# Reading a nanobody interface with ComGF

The target is ComGF, a minor pilin of the competence type IV pilus of Bacillus.

Target sequence: MQLFLFLSFGCVLIFSAAEKARPFEDINRFSQMEWKQTVQQLDEELSRAAAVKSVKGGKALEYISDQGRVITIEPYQEMLRKRTDQAGHLPLLHKVKQFHVRTSQYRAILKVTDGSGKVHEAVFFTYKGVVPKS

Starting nanobody, numbered sequentially rather than by an antibody scheme: QVQLQESGGGLVQPGGSLRLSCAASGRTFSDSIMSWFRQAPGKEREFVATAWPEPGITFYADSVQGRFTVSRDNAKNTVYLQMNSLKPEDTAVYYCAIFVEESDGSLRAYWGQGTQVTVSS

This is the structural model for those sequences.
Amino acid sequence: MQLFLFLSFGCVLIFSAAEKARPFEDINRFSQMEWKQTVQQLDEELSRAAAVKSVKGGKALEYISDQGRVITIEPYQEMLRKRTDQAGHLPLLHKVKQFHVRTSQYRAILKVTDGSGKVHEAVFFTYKGVVPKS
Amino acid sequence: QVQLQESGGGLVQPGGSLRLSCAASGRTFSDSIMSWFRQAPGKEREFVATAWPEPGITFYADSVQGRFTVSRDNAKNTVYLQMNSLKPEDTAVYYCAIFVEESDGSLRAYWGQGTQVTVSS
């Protein structure tokens, strides 16, 4: 609610110039840098994972790390977050409207829809395979 | 109550062999992923091998590929690790882990207490 009102006032004054003076609001928008960092991290971790699984009907990704931790990547309150052993809360991406995982034998395909409706997609290779029953 | 117990560790010379066993009790794990991890002194725990519930589907860390074989006996609720051509670098505590699919499709891990393997000349 406050973000909407703030954006409304911001839109009137500055959608070209004054947004350059508000780096704090850029943190609250979908960030291409956060996306690239998340993809890079997942690429490394999924390539080393002992097993990878699509869960909750494709609404979450779960994998067993090379240290034996169960890692969950899931949407939470307009974020994509990482949990370890079903605990904790580590935000990876903000302004995530929808998250979907599609898997095949050695691949995971992640689709993230941001708050503007734009779709971001990444493909990951999972050298030790994907659990068939998701 | 679920319990996992590793056995078969010990002292062996380089080039030797050991067979580890992990017996699970408290429930049946025939549909679970059964894995081995190890931790050497001063190092993080690392993946060694995994046996999926589907027969013949196994995976190995690069460092043990071709030397170690994981297998399972669902009737005995047991996973095995045959370790051949052992090297000093294989010295570690070996842990059995079993990953169970919960009703919502998520995984839960159960861990054994570990068995020491020492490869020394």

All structures and outcomes here are computed rather than measured, so read every effect on binding as a prediction.

## The CDR3 loop

What happens when the binder's CDR3 takes two beta-branched residues, S106V/L107I? The variant ranks lower than the starting design, which remains the reference, the best design so far on which each step builds. Binder L107 rests against target K53, I64 and V70 while its backbone hydrogen-bonds to target E62. I107 keeps V70 and that bond, but loses K53 and I64. Both new residues engage target Q86, and I107 also leans on E62, yet these gains apparently do not repay the lost packing.

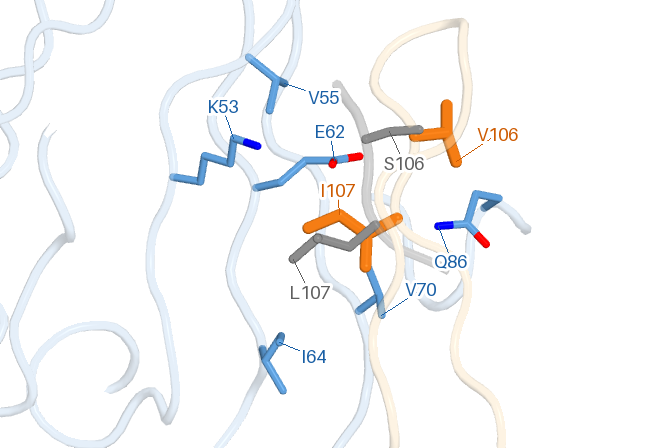
S106V/L107I, with old side chains in gray, new ones in orange, and target K53, V55, E62, I64, V70 and Q86 in blue. The close-ups each come from a single predicted structure, whose polar contacts are dashed; some don't hold up in repeat predictions, and the text doesn't count them.

How does the same loop respond to the added bulk of G105I/L107Y? This pair ranks far lower. Binder G105 originally lies just within reach of target K53, V55 and E62, but the variant has no reliably modelled placement, so its contacts cannot be compared. Isoleucine may crowd the site or restrict a bend that glycine allows, or tyrosine's hydroxyl may suit its surroundings poorly. This step cannot separate those possibilities.

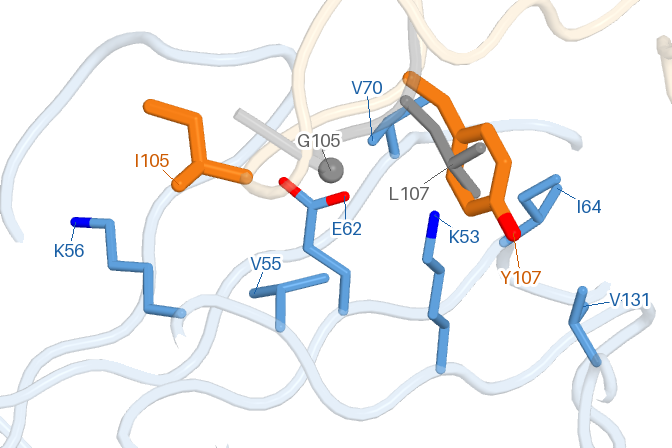
G105I/L107Y with target K53, V55, K56, E62, I64, V70 and V131.

What if L107G removes that side chain altogether? The swap is predicted to be severely damaging, and again the complex cannot be modelled with confidence. Glycine could in principle still make the backbone bond to target E62, but it offers nothing to cover target I64 and V70, and it loosens the loop. The leucine side chain therefore seems to act as an anchor.

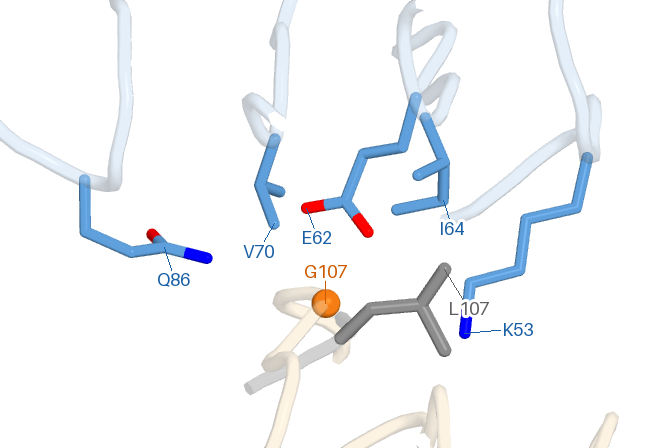
L107G with target K53, E62, I64, V70 and Q86.

## CDR2 and positions along CDR3

Does I57T, a smaller and more polar residue in the binder's CDR2, make a difference? It outperforms the reference in silico and is carried forward. Neither residue at 57 keeps a steady hold on the target, although binder W52 gains contact with target A51. The contacts offer no direct explanation, but threonine may suit an exposed position or subtly reposition the loop.

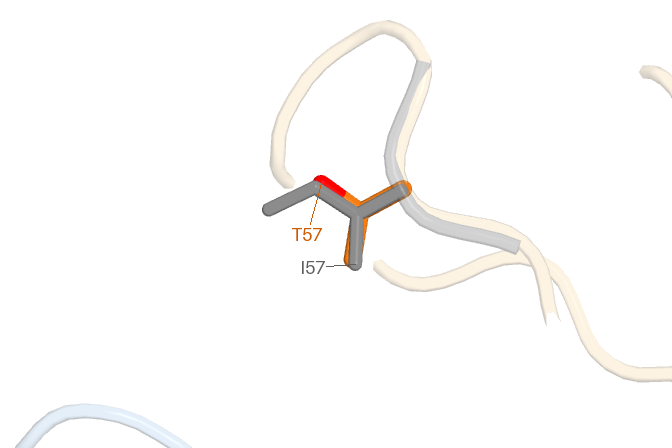
I57T, with no target residue close enough to be drawn.

With T57 in place, what does the longer side chain of A109M do in CDR3? It ranks far lower. Binder A109 only grazes target V70, whereas methionine presses against both G68 and V70. Meanwhile, binder F99 loses its own contact with V70. Methionine probably intrudes on space that the aromatic ring uses well, a reminder to check what a new contact displaces.

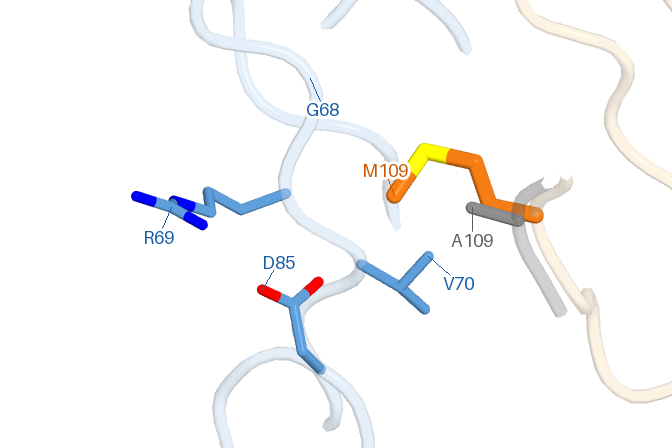
A109M with target G68, R69, V70 and D85.

How does S103N fare, exchanging one small polar CDR3 residue for another? It is predicted to be tolerated, ranking about level with the reference, and is not kept. Neither serine nor asparagine makes lasting contact with the target, so there appears to be little to gain or lose.

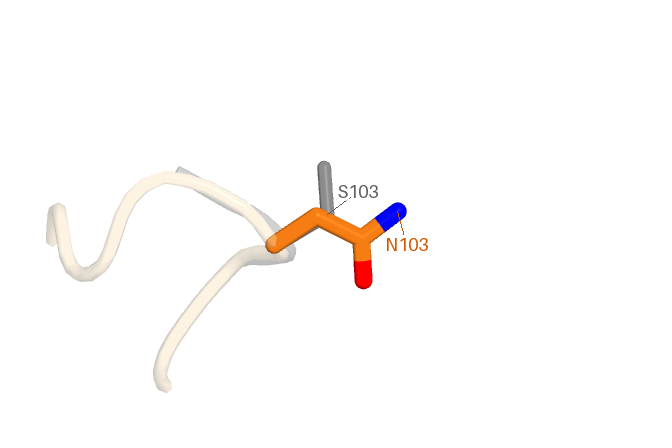
S103N, with no target residue near enough to appear.

What does L107I do on its own? It underperforms in silico. Binder I107 still meets target K53 and V70, and its backbone bonds to target Q86 as well as E62, but contact with target I64 disappears. Leucine and isoleucine are equal in size and similarly hydrophobic, which points to shape: branching next to the backbone seems to cover this surface less well.

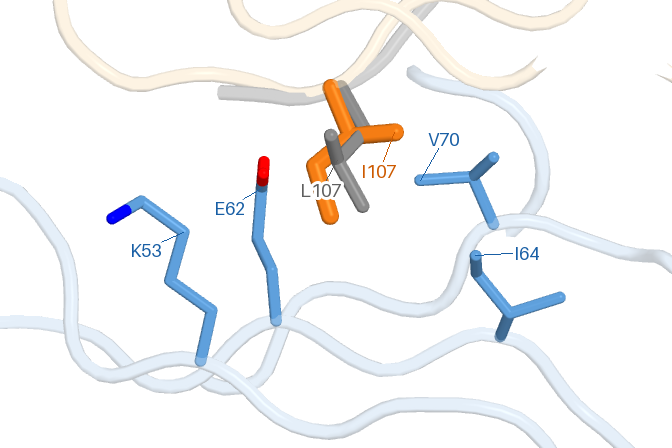
L107I with target K53, E62, I64 and V70.

## The CDR1 loop

Does it matter when I33V trims a single carbon from the binder's CDR1? The swap is predicted to be damaging. Binder I33 lightly brushes target A51, I64 and V131, while valine reaches only V131. Even these glancing contacts may help close off the edge of a hydrophobic patch.

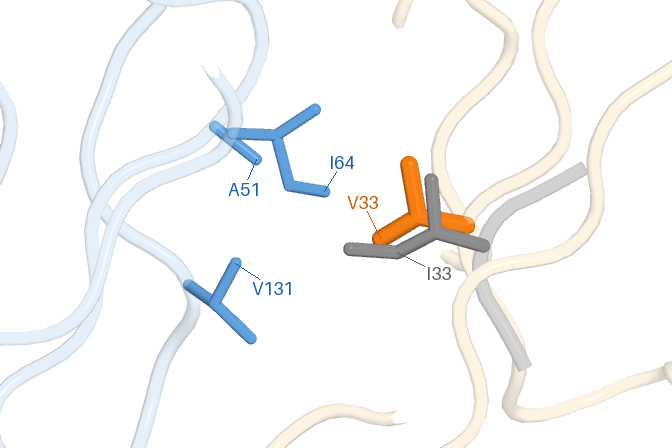
I33V with target A51, I64 and V131.

What about D31N/I33A, which removes a CDR1 charge and shortens residue 33 further? It ranks far lower than the reference. Binder residue 31 has no persistent target contact in either form, and A33 has none either. Elsewhere, binder L107 picks up target E62 and Y63, while binder F99 loses target V70. The result fits a need for bulk at 33, though a contribution from D31N cannot be excluded.

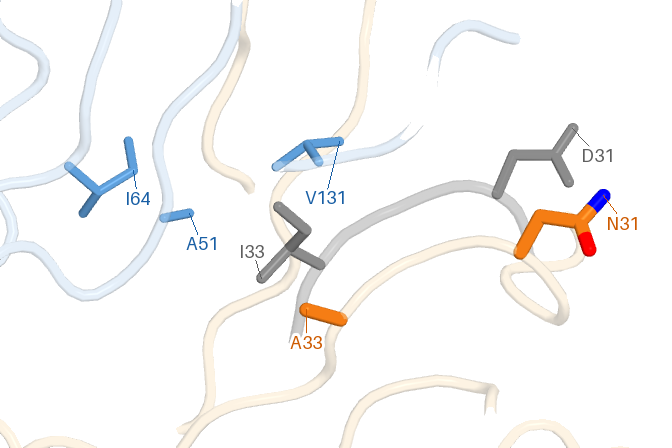
D31N/I33A with target A51, I64 and V131.

## CDR2 and the middle of CDR3

How do two smaller residues, T50S/D104G in CDR2 and CDR3, affect the design? Together they are predicted to be advantageous, and both join T57 in the reference. Binder T50 gives up a faint contact with target A50, and binder D104 one with target K56. Binder S106 now hydrogen-bonds to target E62, binder F59 meets target Y106, and binder R45 no longer lies near the similarly positive target R69. Glycine may let CDR3 settle more comfortably, but neither swap is tested alone.

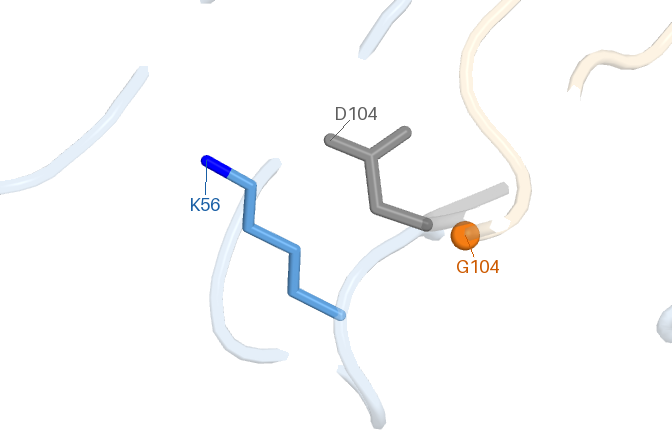
D104G with target K56.

What follows when S106H places a ring in the middle of CDR3? The ranking is essentially unchanged, so serine stays. Binder H106 preserves the hydrogen bond to target E62 and also lies against that residue. Both side chains can donate a hydrogen bond to a carboxylate, which may matter more here than the extra surface.

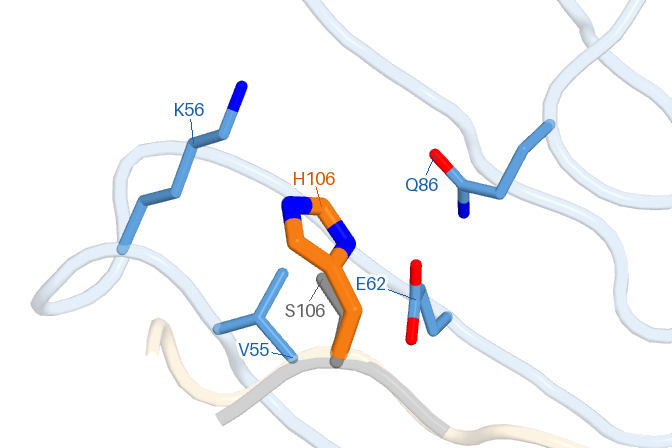
S106H with target V55, K56, E62 and Q86.

## Across the binding loops

How does I33L/L107I/A109Y fare, reshaping CDR1 and CDR3 at once? It underperforms badly in silico, and no dependable binding arrangement emerges. In the reference, binder L107 covers target K53 and I64, binder I33 skims target A51 and V131, and binder A109 sits just beside target V70. Earlier steps cast suspicion on isoleucine at 107 and on bulk at 109, while the effect of leucine at 33 remains unknown.

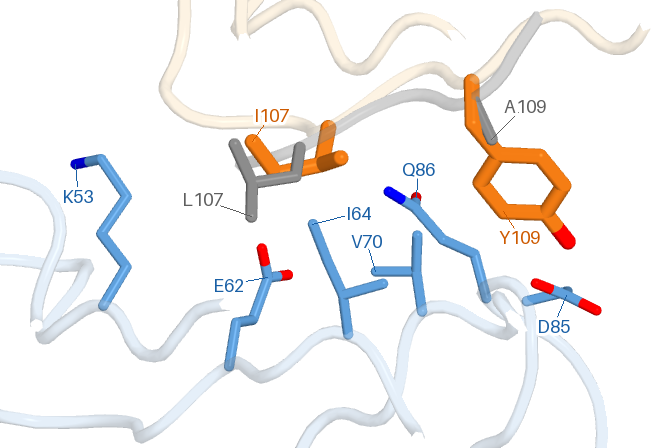
L107I/A109Y, laid onto the earlier design's pose, with target K53, E62, I64, V70, D85 and Q86.

What comes of shortening side chains in CDR2 and CDR3 with F59L/E101D/S106G? The combination ranks far lower. Binder L59 retains target K128 but loses target Y106, and binder G106 lacks serine's hydrogen bond to target E62. Binder D101 keeps both the salt bridge to target K53 and the hydrogen bond to target S134. The visible losses thus lie at binder 59 and 106, although the shorter acid could carry a cost of its own.

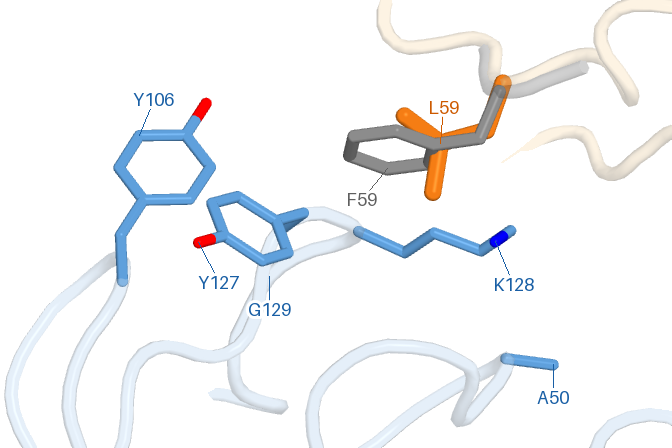
F59L with target A50, Y106, Y127, K128 and G129.

And E54R/S106A/L107V, which reverses a CDR2 charge and shrinks two CDR3 residues? It is predicted to be strongly damaging. Binder R54 loses glutamate's slight touch on target P132, and binder A106 has no hydroxyl to offer target E62. Binder V107 reaches target V70 in place of K53 and I64, echoing isoleucine's loss of I64. Binder R45 also returns to the vicinity of target R69, so several small penalties may be adding up.

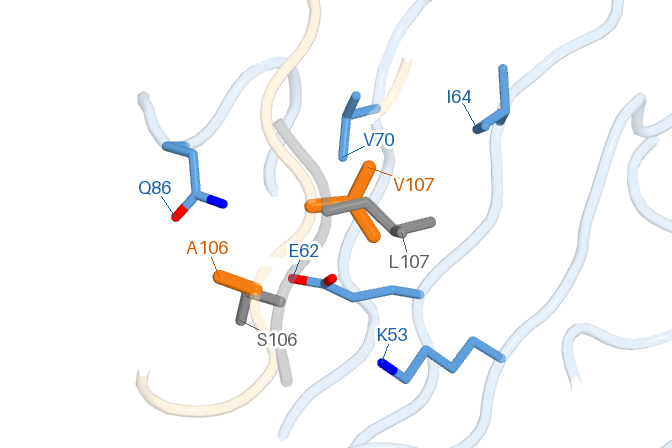
S106A/L107V with target K53, E62, I64, V70 and Q86.

## Aromatic and polar positions in CDR2 and CDR3

What happens when W52N/S103N puts asparagine into both loops? The design ranks lower. Binder W52 spreads over target A51 and the loop residues G129, V130 and V131, whereas N52 merely brushes target K128. Binder F59 also loses target Y106, and binder F99 loses target V70. Since S103N is neutral in an earlier step and still makes no steady contact, the loss of tryptophan's broad nonpolar face is the likely cause.

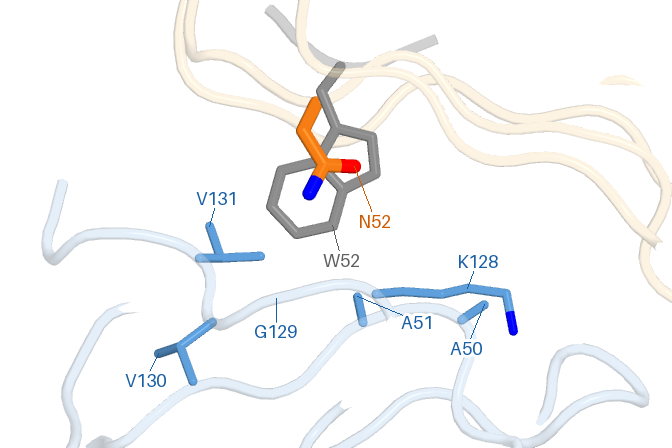
W52N with target A50, A51, K128, G129, V130 and V131.

Do the CDR3 swaps S103N/S106H behave differently together than apart? The pair is predicted to be tolerated, with no clear gain, and the reference stands. Binder N103 remains clear of the target. Binder H106 keeps the hydrogen bond to target E62 and adds packing against E62 and K56, which again leaves the ranking much as it is.

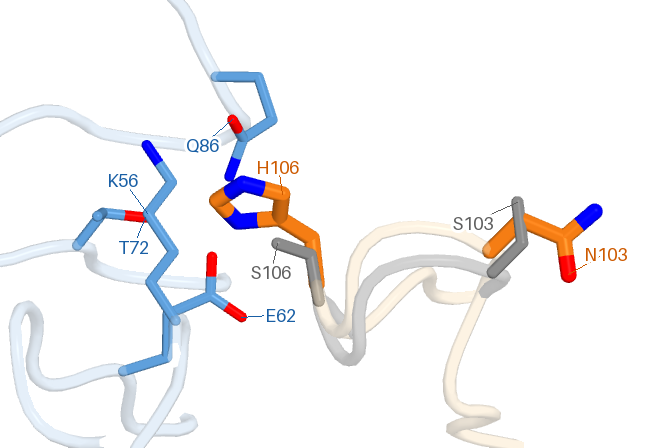
S103N/S106H with target K56, E62, T72 and Q86.

How does D31N/S106H/L107W fare, pairing a neutral CDR1 residue with adjacent rings in CDR3? It ranks higher, and all three swaps enter the reference. Where binder L107 covers target K53 and I64, W107 also reaches target A51, V52, E62, Y63, V70 and V131, keeping the backbone bond to E62. Binder H106 hydrogen-bonds to target E62 and Q86, while binder N31 stays out of contact. Binder E101 loses its bond to target S134 but retains its salt bridge.

Because S106H alone is neutral, tryptophan is the most plausible source of the gain, although no variant isolates it. Its flat ring system seems well suited to lying across the target's strands. Aromatic character is no guarantee, given the earlier result for tyrosine alongside G105I.

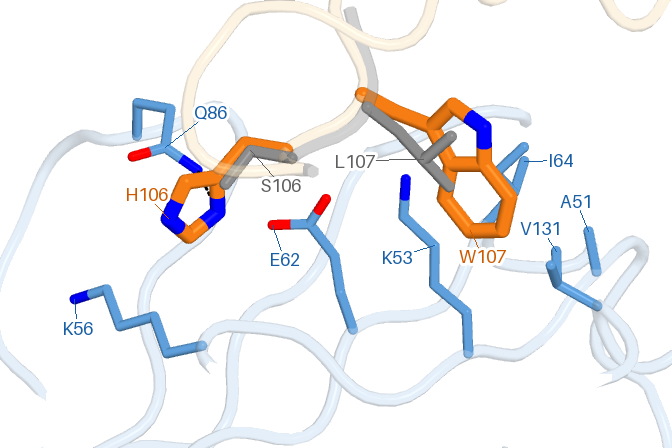
S106H/L107W with target A51, K53, K56, E62, I64, Q86 and V131.

What does F59V/F99Q/G104E do, replacing rings in CDR2 and CDR3 and adding an acid? It underperforms by a wide margin in silico, with no trustworthy placement on the target. In the reference, binder F59 lies against target K128 and G129, binder F99 covers target I64, G68 and V70, and binder G104 skirts target V55 and K56. Polar glutamine is probably a poor match for the patch under F99, but the smaller valine and the loss of glycine's flexibility may also contribute.

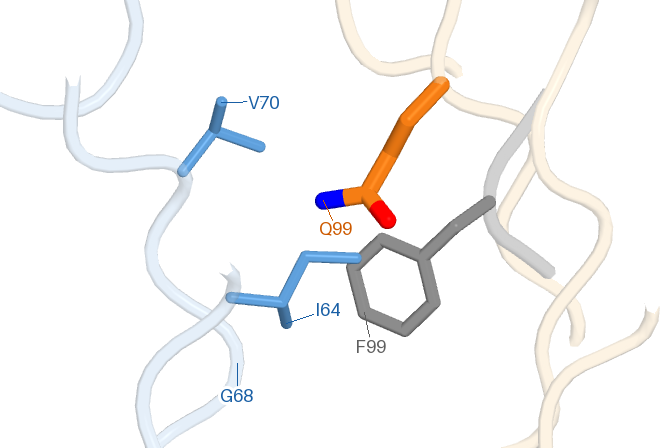
F99Q with target I64, G68 and V70.

## The whole interface

The best design overall carries D31N/T50S/I57T/D104G/S106H/L107W. It ranks far higher than the starting nanobody, and its interface is predicted with confidence.

Its sequence is: QVQLQESGGGLVQPGGSLRLSCAASGRTFSNSIMSWFRQAPGKEREFVASAWPEPGTTFYADSVQGRFTVSRDNAKNTVYLQMNSLKPEDTAVYYCAIFVEESGGHWRAYWGQGTQVTVSS

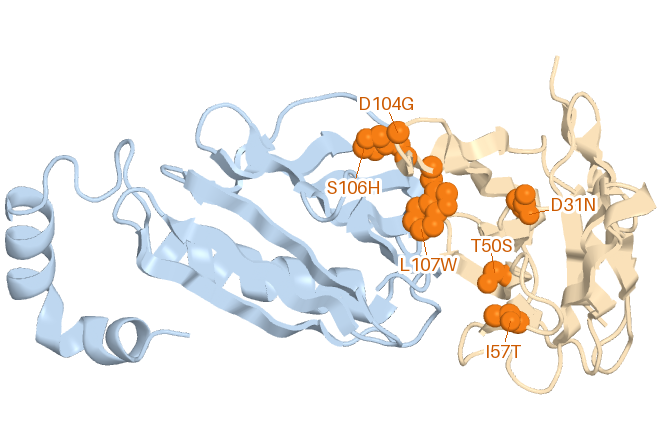
The whole final complex, with the target in pale blue, the binder in pale orange and side chains that differ from the start as orange spheres.

Against ComGF, the predictions favor broad hydrophobic coverage of the strands around target I64 and V70. Binder position 107 is central: tryptophan appears in the best design, leucine is serviceable, and isoleucine or glycine ranks lower. Binder F99 covers the adjoining surface, while the aromatic W52 and F59 lie along the target loop from K128 to V131. At the edges, the models prefer isoleucine to shorter residues at binder 33, and a small alanine at binder 109.

Around this core, the favored design has an acid at binder 101 for target K53 and a hydrogen-bond donor, serine or histidine, at binder 106 for target E62. It keeps glycines at binder 104 and 105 and small polar residues at 50 and 57, while 103 accepts serine or asparagine. The binder's framework residues F37, E44, R45, F47 and W111 hold the target's D66 to G68 turn, though no swap tests them.

The predictions argue against beta branching at binder 107, bulk at 109, shortening 33, and replacing the interface aromatics with smaller or polar residues. They favor added contacts that leave the existing hydrophobic packing intact.